Tuning a minibinder against a DUF1579 protein

The target, a DUF1579 domain-containing protein from Sphingobacterium: MDQIAKQHLNHFIGTWDTDGIILETNNAPEVKIKGTDTYCWILDNSFLLHQANVMIGTSNSLTHEIIGYDVVRQHYSMQYYNNQGQSGFMNAILDNHLWTFTGTNLKFNGGFSKENNEFSGIWKQLTDHNIWSDFIHIKLTKR

The starting binder, a 73-residue miniprotein: SEERKAELRALAERIVAVRERRGMDPQGPFNNVNVVTELLEKAARPGDSLETVLRKLEDDGILPSQFRGVLNE

The two are predicted to dock like this:
Amino acid sequence: MDQIAKQHLNHFIGTWDTDGIILETNNAPEVKIKGTDTYCWILDNSFLLHQANVMIGTSNSLTHEIIGYDVVRQHYSMQYYNNQGQSGFMNAILDNHLWTFTGTNLKFNGGFSKENNEFSGIWKQLTDHNIWSDFIHIKLTKR
Amino acid sequence: SEERKAELRALAERIVAVRERRGMDPQGPFNNVNVVTELLEKAARPGDSLETVLRKLEDDGILPSQFRGVLNE
Repeated sequence: MDQIAKQHLNHFIGTWDTDGIILETNNAPEVKIKGTDTYCWILDNSFLLHQANVMIGTSNSLTHEIIGYDVVRQHYSMQYYNNQGQSGFMNAILDNHLWTFTGTNLKFNGGFSKENNEFSGIWKQLTDHNIWSDFIHIKLTKR
Repeated sequence: SEERKAELRALAERIVAVRERRGMDPQGPFNNVNVVTELLEKAARPGDSLETVLRKLEDDGILPSQFRGVLNE
């Protein structure tokens, strides 16, 4: 893996306590997100494995995600599989300490705290008029 | 009621199936049938039609308007 990309991904390494919410609206109360996110190097430090184990309300959500770096396209690749039998792909870019994860209709904007002991941000979804709407606030706190 | 819970879960399954058919990202809560069921249950009031519950989530920006036809699928 590219050495600069590896340095940036090293900030994720460890076990994190996860707290988040699906935002409250006029017709629905907020829904709590709580659990654990773990990042570790795999395949001789060639890829980062991300494992999410969270409760979204009363439901358990499990995701495994493999993160790499595409030198040709100059972005991070994220391939994931979940406990609903689904799989998908996102790209990620780091620019001026701001992480952006982008899929087809989902986007994340966030970053690390100064001490790299918190990672937080906002998930957004694409609306019918190509407007990104906030729908989840999330915070990971290093254990 | 058990009938209402089953009705809302069936709606949630149709929503998730529509999202998958349209190639929407499976990441996040709206591709989890159990989570979508919970959201529908929290939005529903006694006597609300399924269309009313969908409209509530759509008006709140939780579900996009492209799901209005899900009741007819």

The site spans several target strands, bearing aromatic, aliphatic and polar side chains, and the loops beside them. Every structure and binding outcome here comes from prediction, with nothing measured. The starting binder, our first working design, cannot be placed reliably on the target.

Round 1 makes F30N in a binder loop and V35T in helix 2, and the predicted outcome is a loss of binding. Both trade hydrophobic side chains for polar ones, but neither design docks convincingly, so contacts offer no explanation.

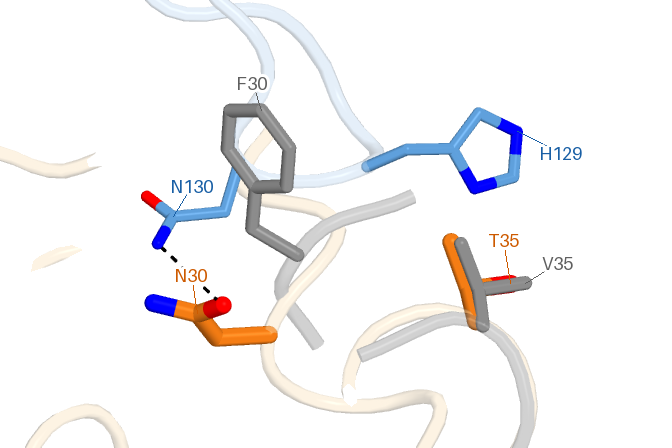
F30N and V35T near target His129 and Asn130, with the old binder laid onto the new pose (old side chains gray, new ones orange, target residues blue). In every panel, a dashed line is a polar contact in that particular model; the text goes by what most predictions agree on, which may be fewer bonds.

In round 2, the loop mutations D25E and P29E make the binder bind worse in the model. One lengthens an acid and the other swaps a rigid ring for a charge. The placement stays uncertain.

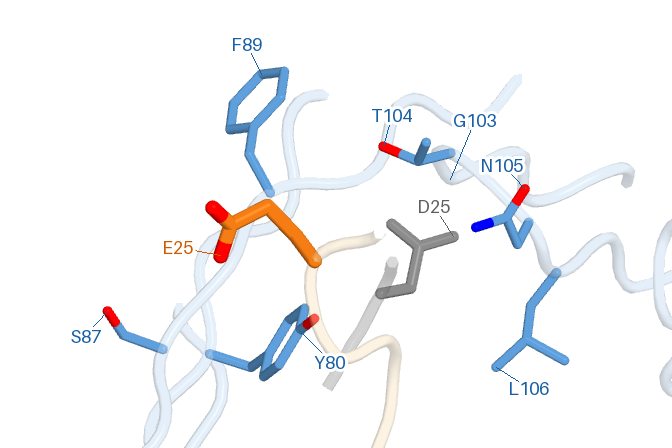
D25E with target Tyr80, Ser87, Phe89 and Gly103 through Leu106.

Round 3 tries S65D, and predicted affinity decreases. This adds a negative charge to a loop, again without a trustworthy complex to interpret. We keep the starting sequence.

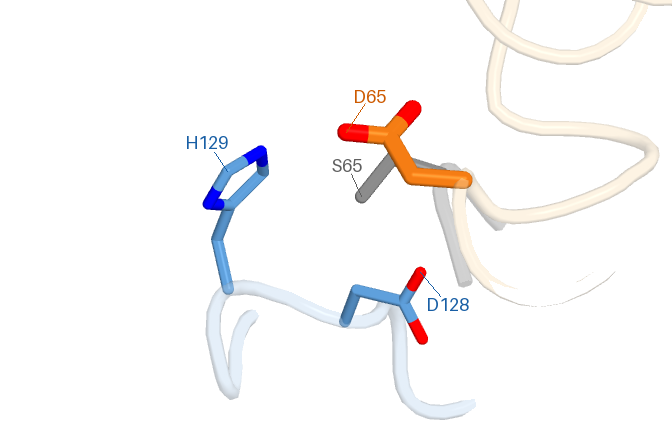
S65D with target Asp128 and His129.

The outcome of Q27A, in round 4, is a predicted gain in binding. A defined pose appears, with the loop's new Ala27 against target Tyr80. A methyl group plausibly fits beside this ring where the longer, polar glutamine could not. This becomes the working design.

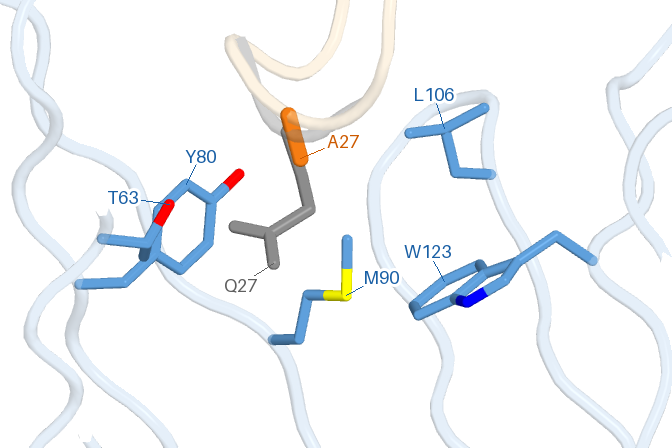
Q27A with target Tyr80, Met90, Leu106 and Trp123.

Round 5 combines K42L, G61Y and I62G, which improve modelled binding. In helix 2, Leu42 keeps lysine's contact with target Pro29 but not Val31. In helix 3, Tyr61 trades a backbone hydrogen bond to target Gln125 for packing against Ile22 and Thr25. Gly62, in the next loop, gives up isoleucine's contacts with target Thr25 and Gln125. The new aromatic surface may outweigh these and other lost contacts, but the credit is shared. All three carry forward.

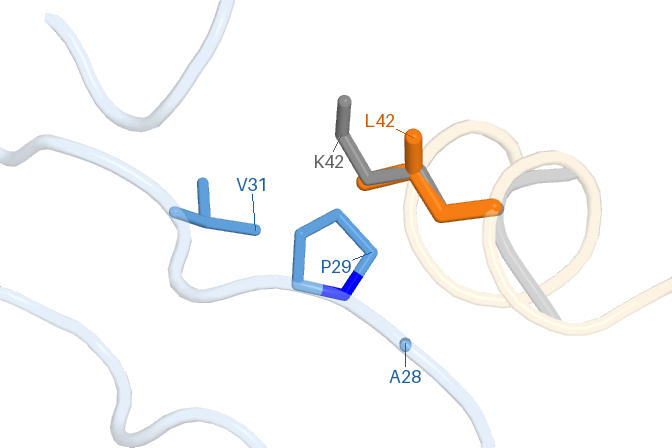
K42L with target Ala28, Pro29 and Val31.

Round 6 introduces A27G and F30Y, and computed affinity falls sharply as the pose becomes unreliable. Glycine removes the methyl that met target Tyr80, while tyrosine adds a hydroxyl to a ring that lay against target Gln125 and Phe135. Either could be responsible.

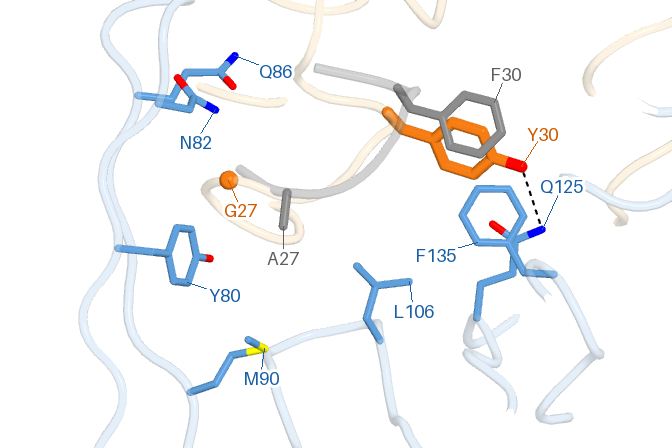
F30Y and A27G with target residues including Tyr80, Gln125 and Phe135.

In round 7, P29F and N31F bring no real change in predicted binding, though the loop's contacts rearrange. Binder Pro29 lay against target Ile22, Phe135 and Ile136, whereas Phe29 meets Tyr80, Met90 and Trp123. Phe31 exchanges a backbone hydrogen bond to target Gln86 for contact with Phe135, and binder Ala27 leaves target Tyr80. Gains and losses seem to cancel, and the working design stands.

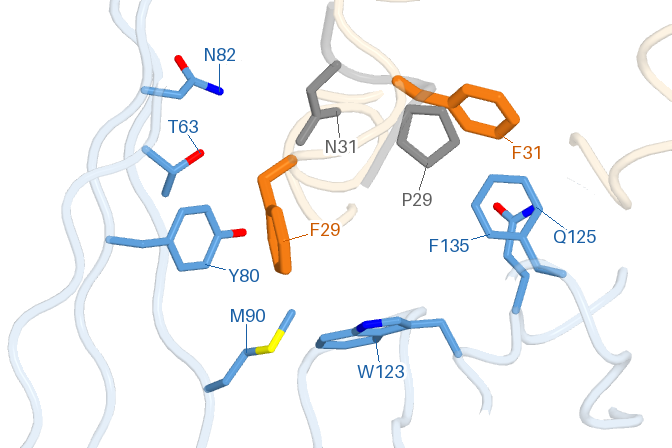
P29F and N31F with target Tyr80, Met90, Trp123 and Phe135, the old binder laid onto the new pose.

Round 8 pairs N31F with A43I, and the binder is expected to bind better. Here Phe31 retains the backbone bond to target Gln86 and also rests against that residue. In helix 2, Ile43 reaches target Asn27, which alanine only grazed. Both apparently add packing surface, and both are kept.

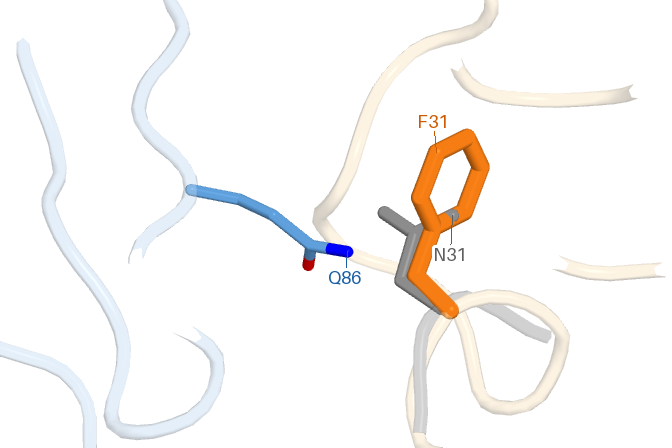
N31F with target Gln86.

With N34S, K56G and D60A in round 9, predicted affinity decreases. Position 34 hardly meets the target either way. In helix 3, Gly56 loses most of lysine's contact with target Asn27, and Ala60 cannot make aspartate's side-chain hydrogen bonds to target Thr25 and Asn27. Binder Ile43 also lets go, suggesting a looser hold on this polar target loop.

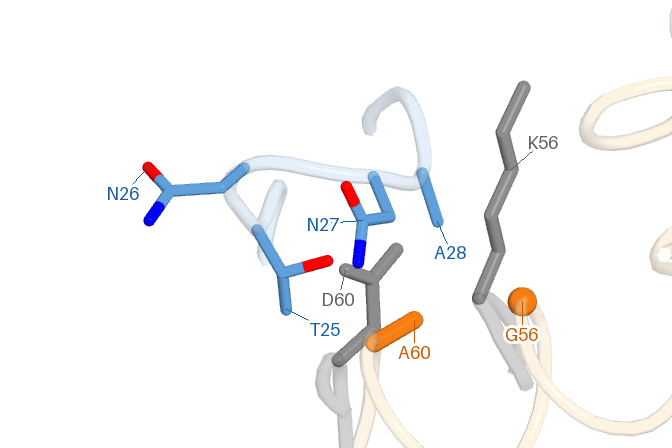
D60A and K56G with target Thr25 through Ala28.

Round 10 restores three starting residues through F31N, L42K and G62I, and the outcome is a large predicted loss. Phe31 had met target Gln86, Leu42 had met target Pro29, and Gly62 had made little contact. Now no dependable pose remains. Since earlier designs docked with all three original residues, their effect probably depends on the surrounding sequence.

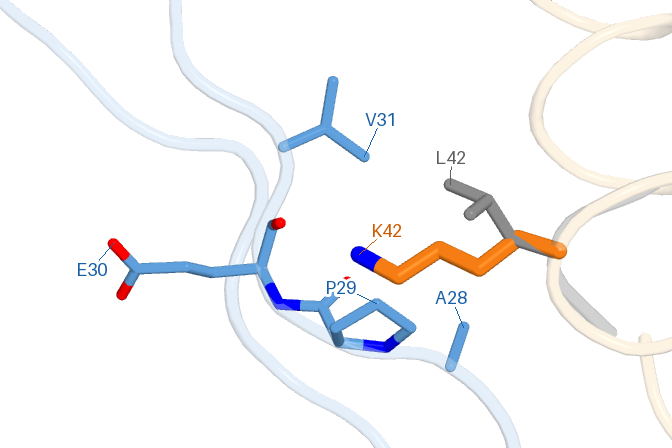
L42K with target Ala28 through Val31, the variant laid onto the earlier design's pose.

In round 11, E20Q and P26V strengthen modelled binding. Gln20, in helix 1, preserves glutamate's hydrogen bond to target Gln86 and adds packing there. Val26, in the loop, loses contact with target Gly88 but adds a backbone hydrogen bond to Tyr80 alongside the one to Asn82. Replacing proline frees a backbone NH, which may help. Binder Tyr61 also gains target Phe135. We adopt both mutations.

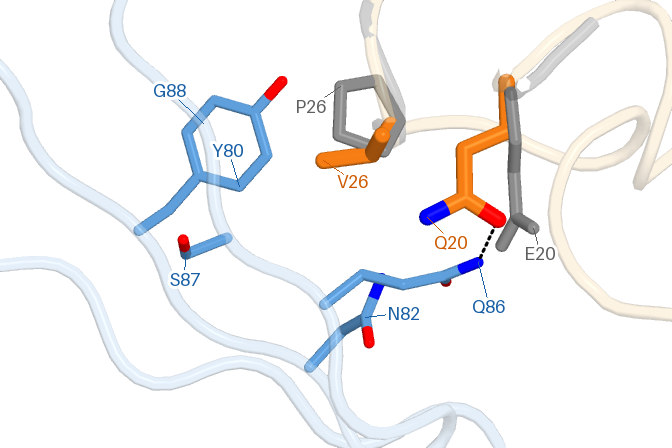
P26V and E20Q with target Tyr80, Asn82 and Gln86 through Gly88.

Round 12 tests P29F with R68E, and predicted affinity drops steeply. Phe29 leaves proline's hydrophobic patch of target Ile22, Phe135 and Ile136 and only brushes other residues. Binder Phe30 finds new partners, but Asp25 and Val26 lose contacts, so the loop appears displaced. Position 68 has no lasting target contact with either charge.

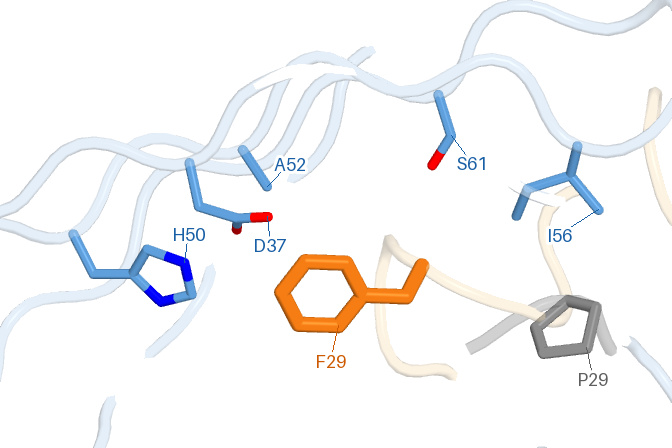
P29F with target Ala52, Ile56 and Ser61, the old binder laid onto the new pose.

The outcome of F30I and V33P, in round 13, is a computed loss of binding. Ile30 still meets target Phe135 but loses Gln125, perhaps lacking the ring's reach. Pro33, in helix 2, sits more firmly against target Gln84, yet binder Val26 loses its bond to target Asn82.

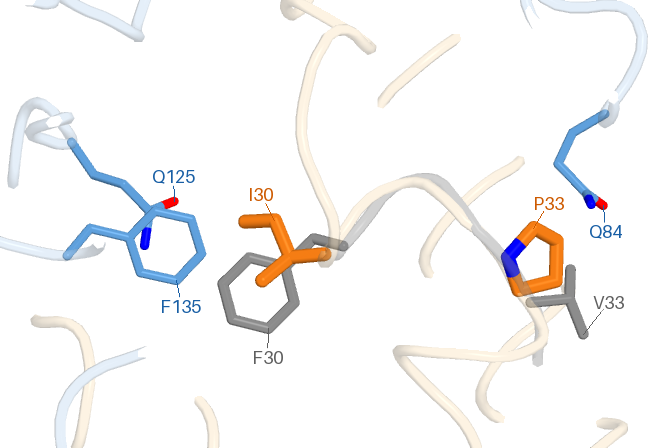
F30I and V33P with target Gln84, Gln125 and Phe135.

In round 14, M24L, D25L and L42Y make predicted binding far worse, leaving no credible pose. Met24 had touched target Asn105, and Leu42 target Pro29. Asp25 had hydrogen-bonded to the backbone of target Thr104, Asn105 and Leu106. A leucine side chain cannot do that, making D25L the likeliest cause, though it is not isolated.

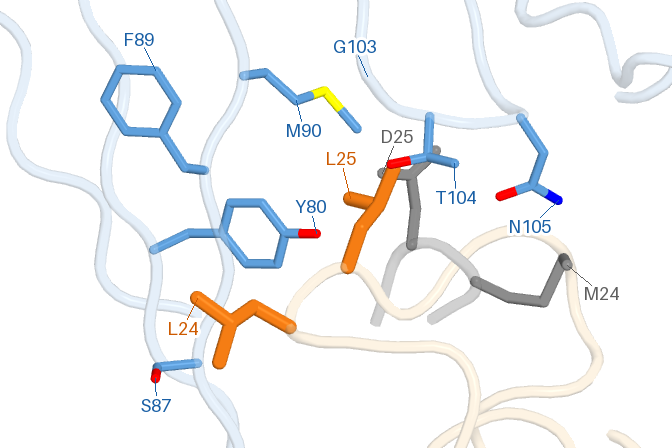
D25L and M24L with target Tyr80, Met90 and Gly103 through Asn105, the variant laid onto the earlier design's pose.

Round 15 combines M24I and P29F, and expected affinity decreases greatly. Both positions keep their partners, target Asn105 for Ile24 and the Ile22, Phe135 and Ile136 patch for Phe29, so their own contacts do not explain it. Binder Asp25 and Val26 each lose a backbone hydrogen bond, hinting at a distorted loop.

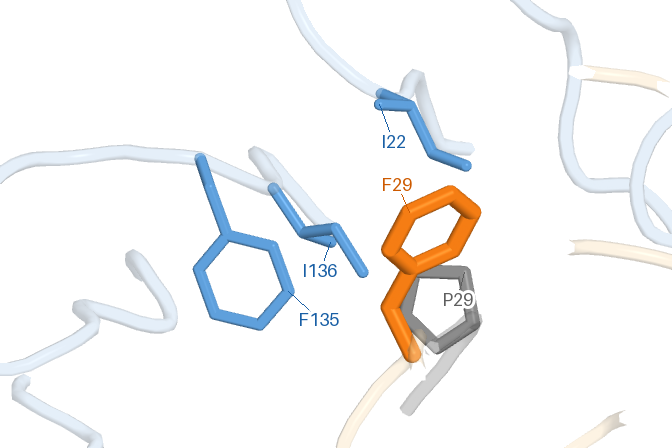
P29F with target Ile22, Phe135 and Ile136.

In round 16, E38Y and D60N give a large loss of predicted binding. In helix 2, Tyr38 touches more residues than glutamate but forfeits its hydrogen bonds to target Thr58. Asn60 retains most of aspartate's contacts but drops a hydrogen bond to target Asn27, from which binder Ile43 and Lys56 also withdraw. Extra packing seems a poor substitute for these polar bonds.

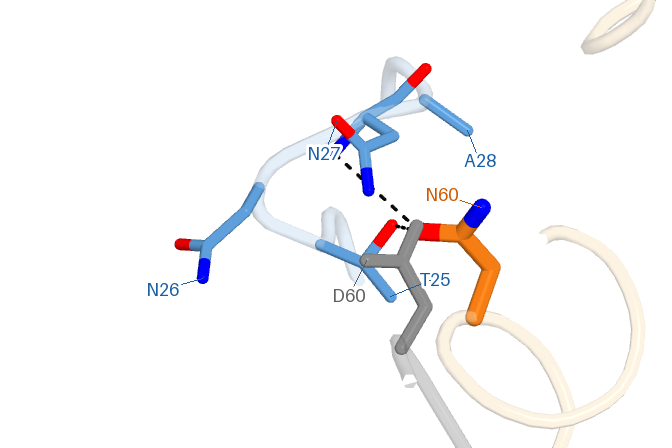
D60N with target Thr25 through Ala28.

The best design is the one from round 11, carrying E20Q, P26V, Q27A, N31F, K42L, A43I, G61Y and I62G. It has a confidently modelled interface and is predicted to bind far better than the start.

Its sequence: SEERKAELRALAERIVAVRQRRGMDVAGPFFNVNVVTELLELIARPGDSLETVLRKLEDDYGLPSQFRGVLNE

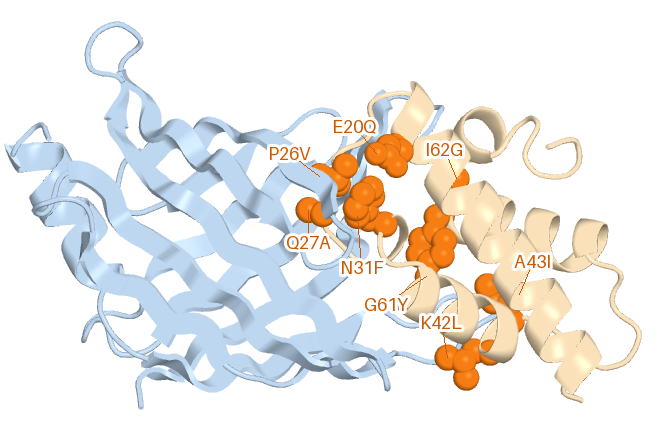
The final complex, with the target pale blue, the binder pale orange and side chains that differ from the start as orange spheres.

For this target, the predictions favor a binder loop that fits closely against the strands: Val26 and a small Ala27 at target Tyr80, Pro29 and aromatic Phe30 around target Phe135, and Phe31 with helical Gln20 at target Gln86. They favor acids at binder positions 25, 38 and 60, hydrogen-bonding to the target loops at Thr104 through Leu106, Thr58, and Thr25 and Asn27, respectively. Binder Leu42, Ile43 and Tyr61 add hydrophobic packing along the target's Ile22 to Pro29 stretch.

The models argue against replacing those acids, putting glutamine or glycine at 27, changing Phe30, or enlarging Pro29 to phenylalanine, which is at best neutral. Of the retained mutations only Q27A is tested alone, so most of these preferences are inferred from combinations.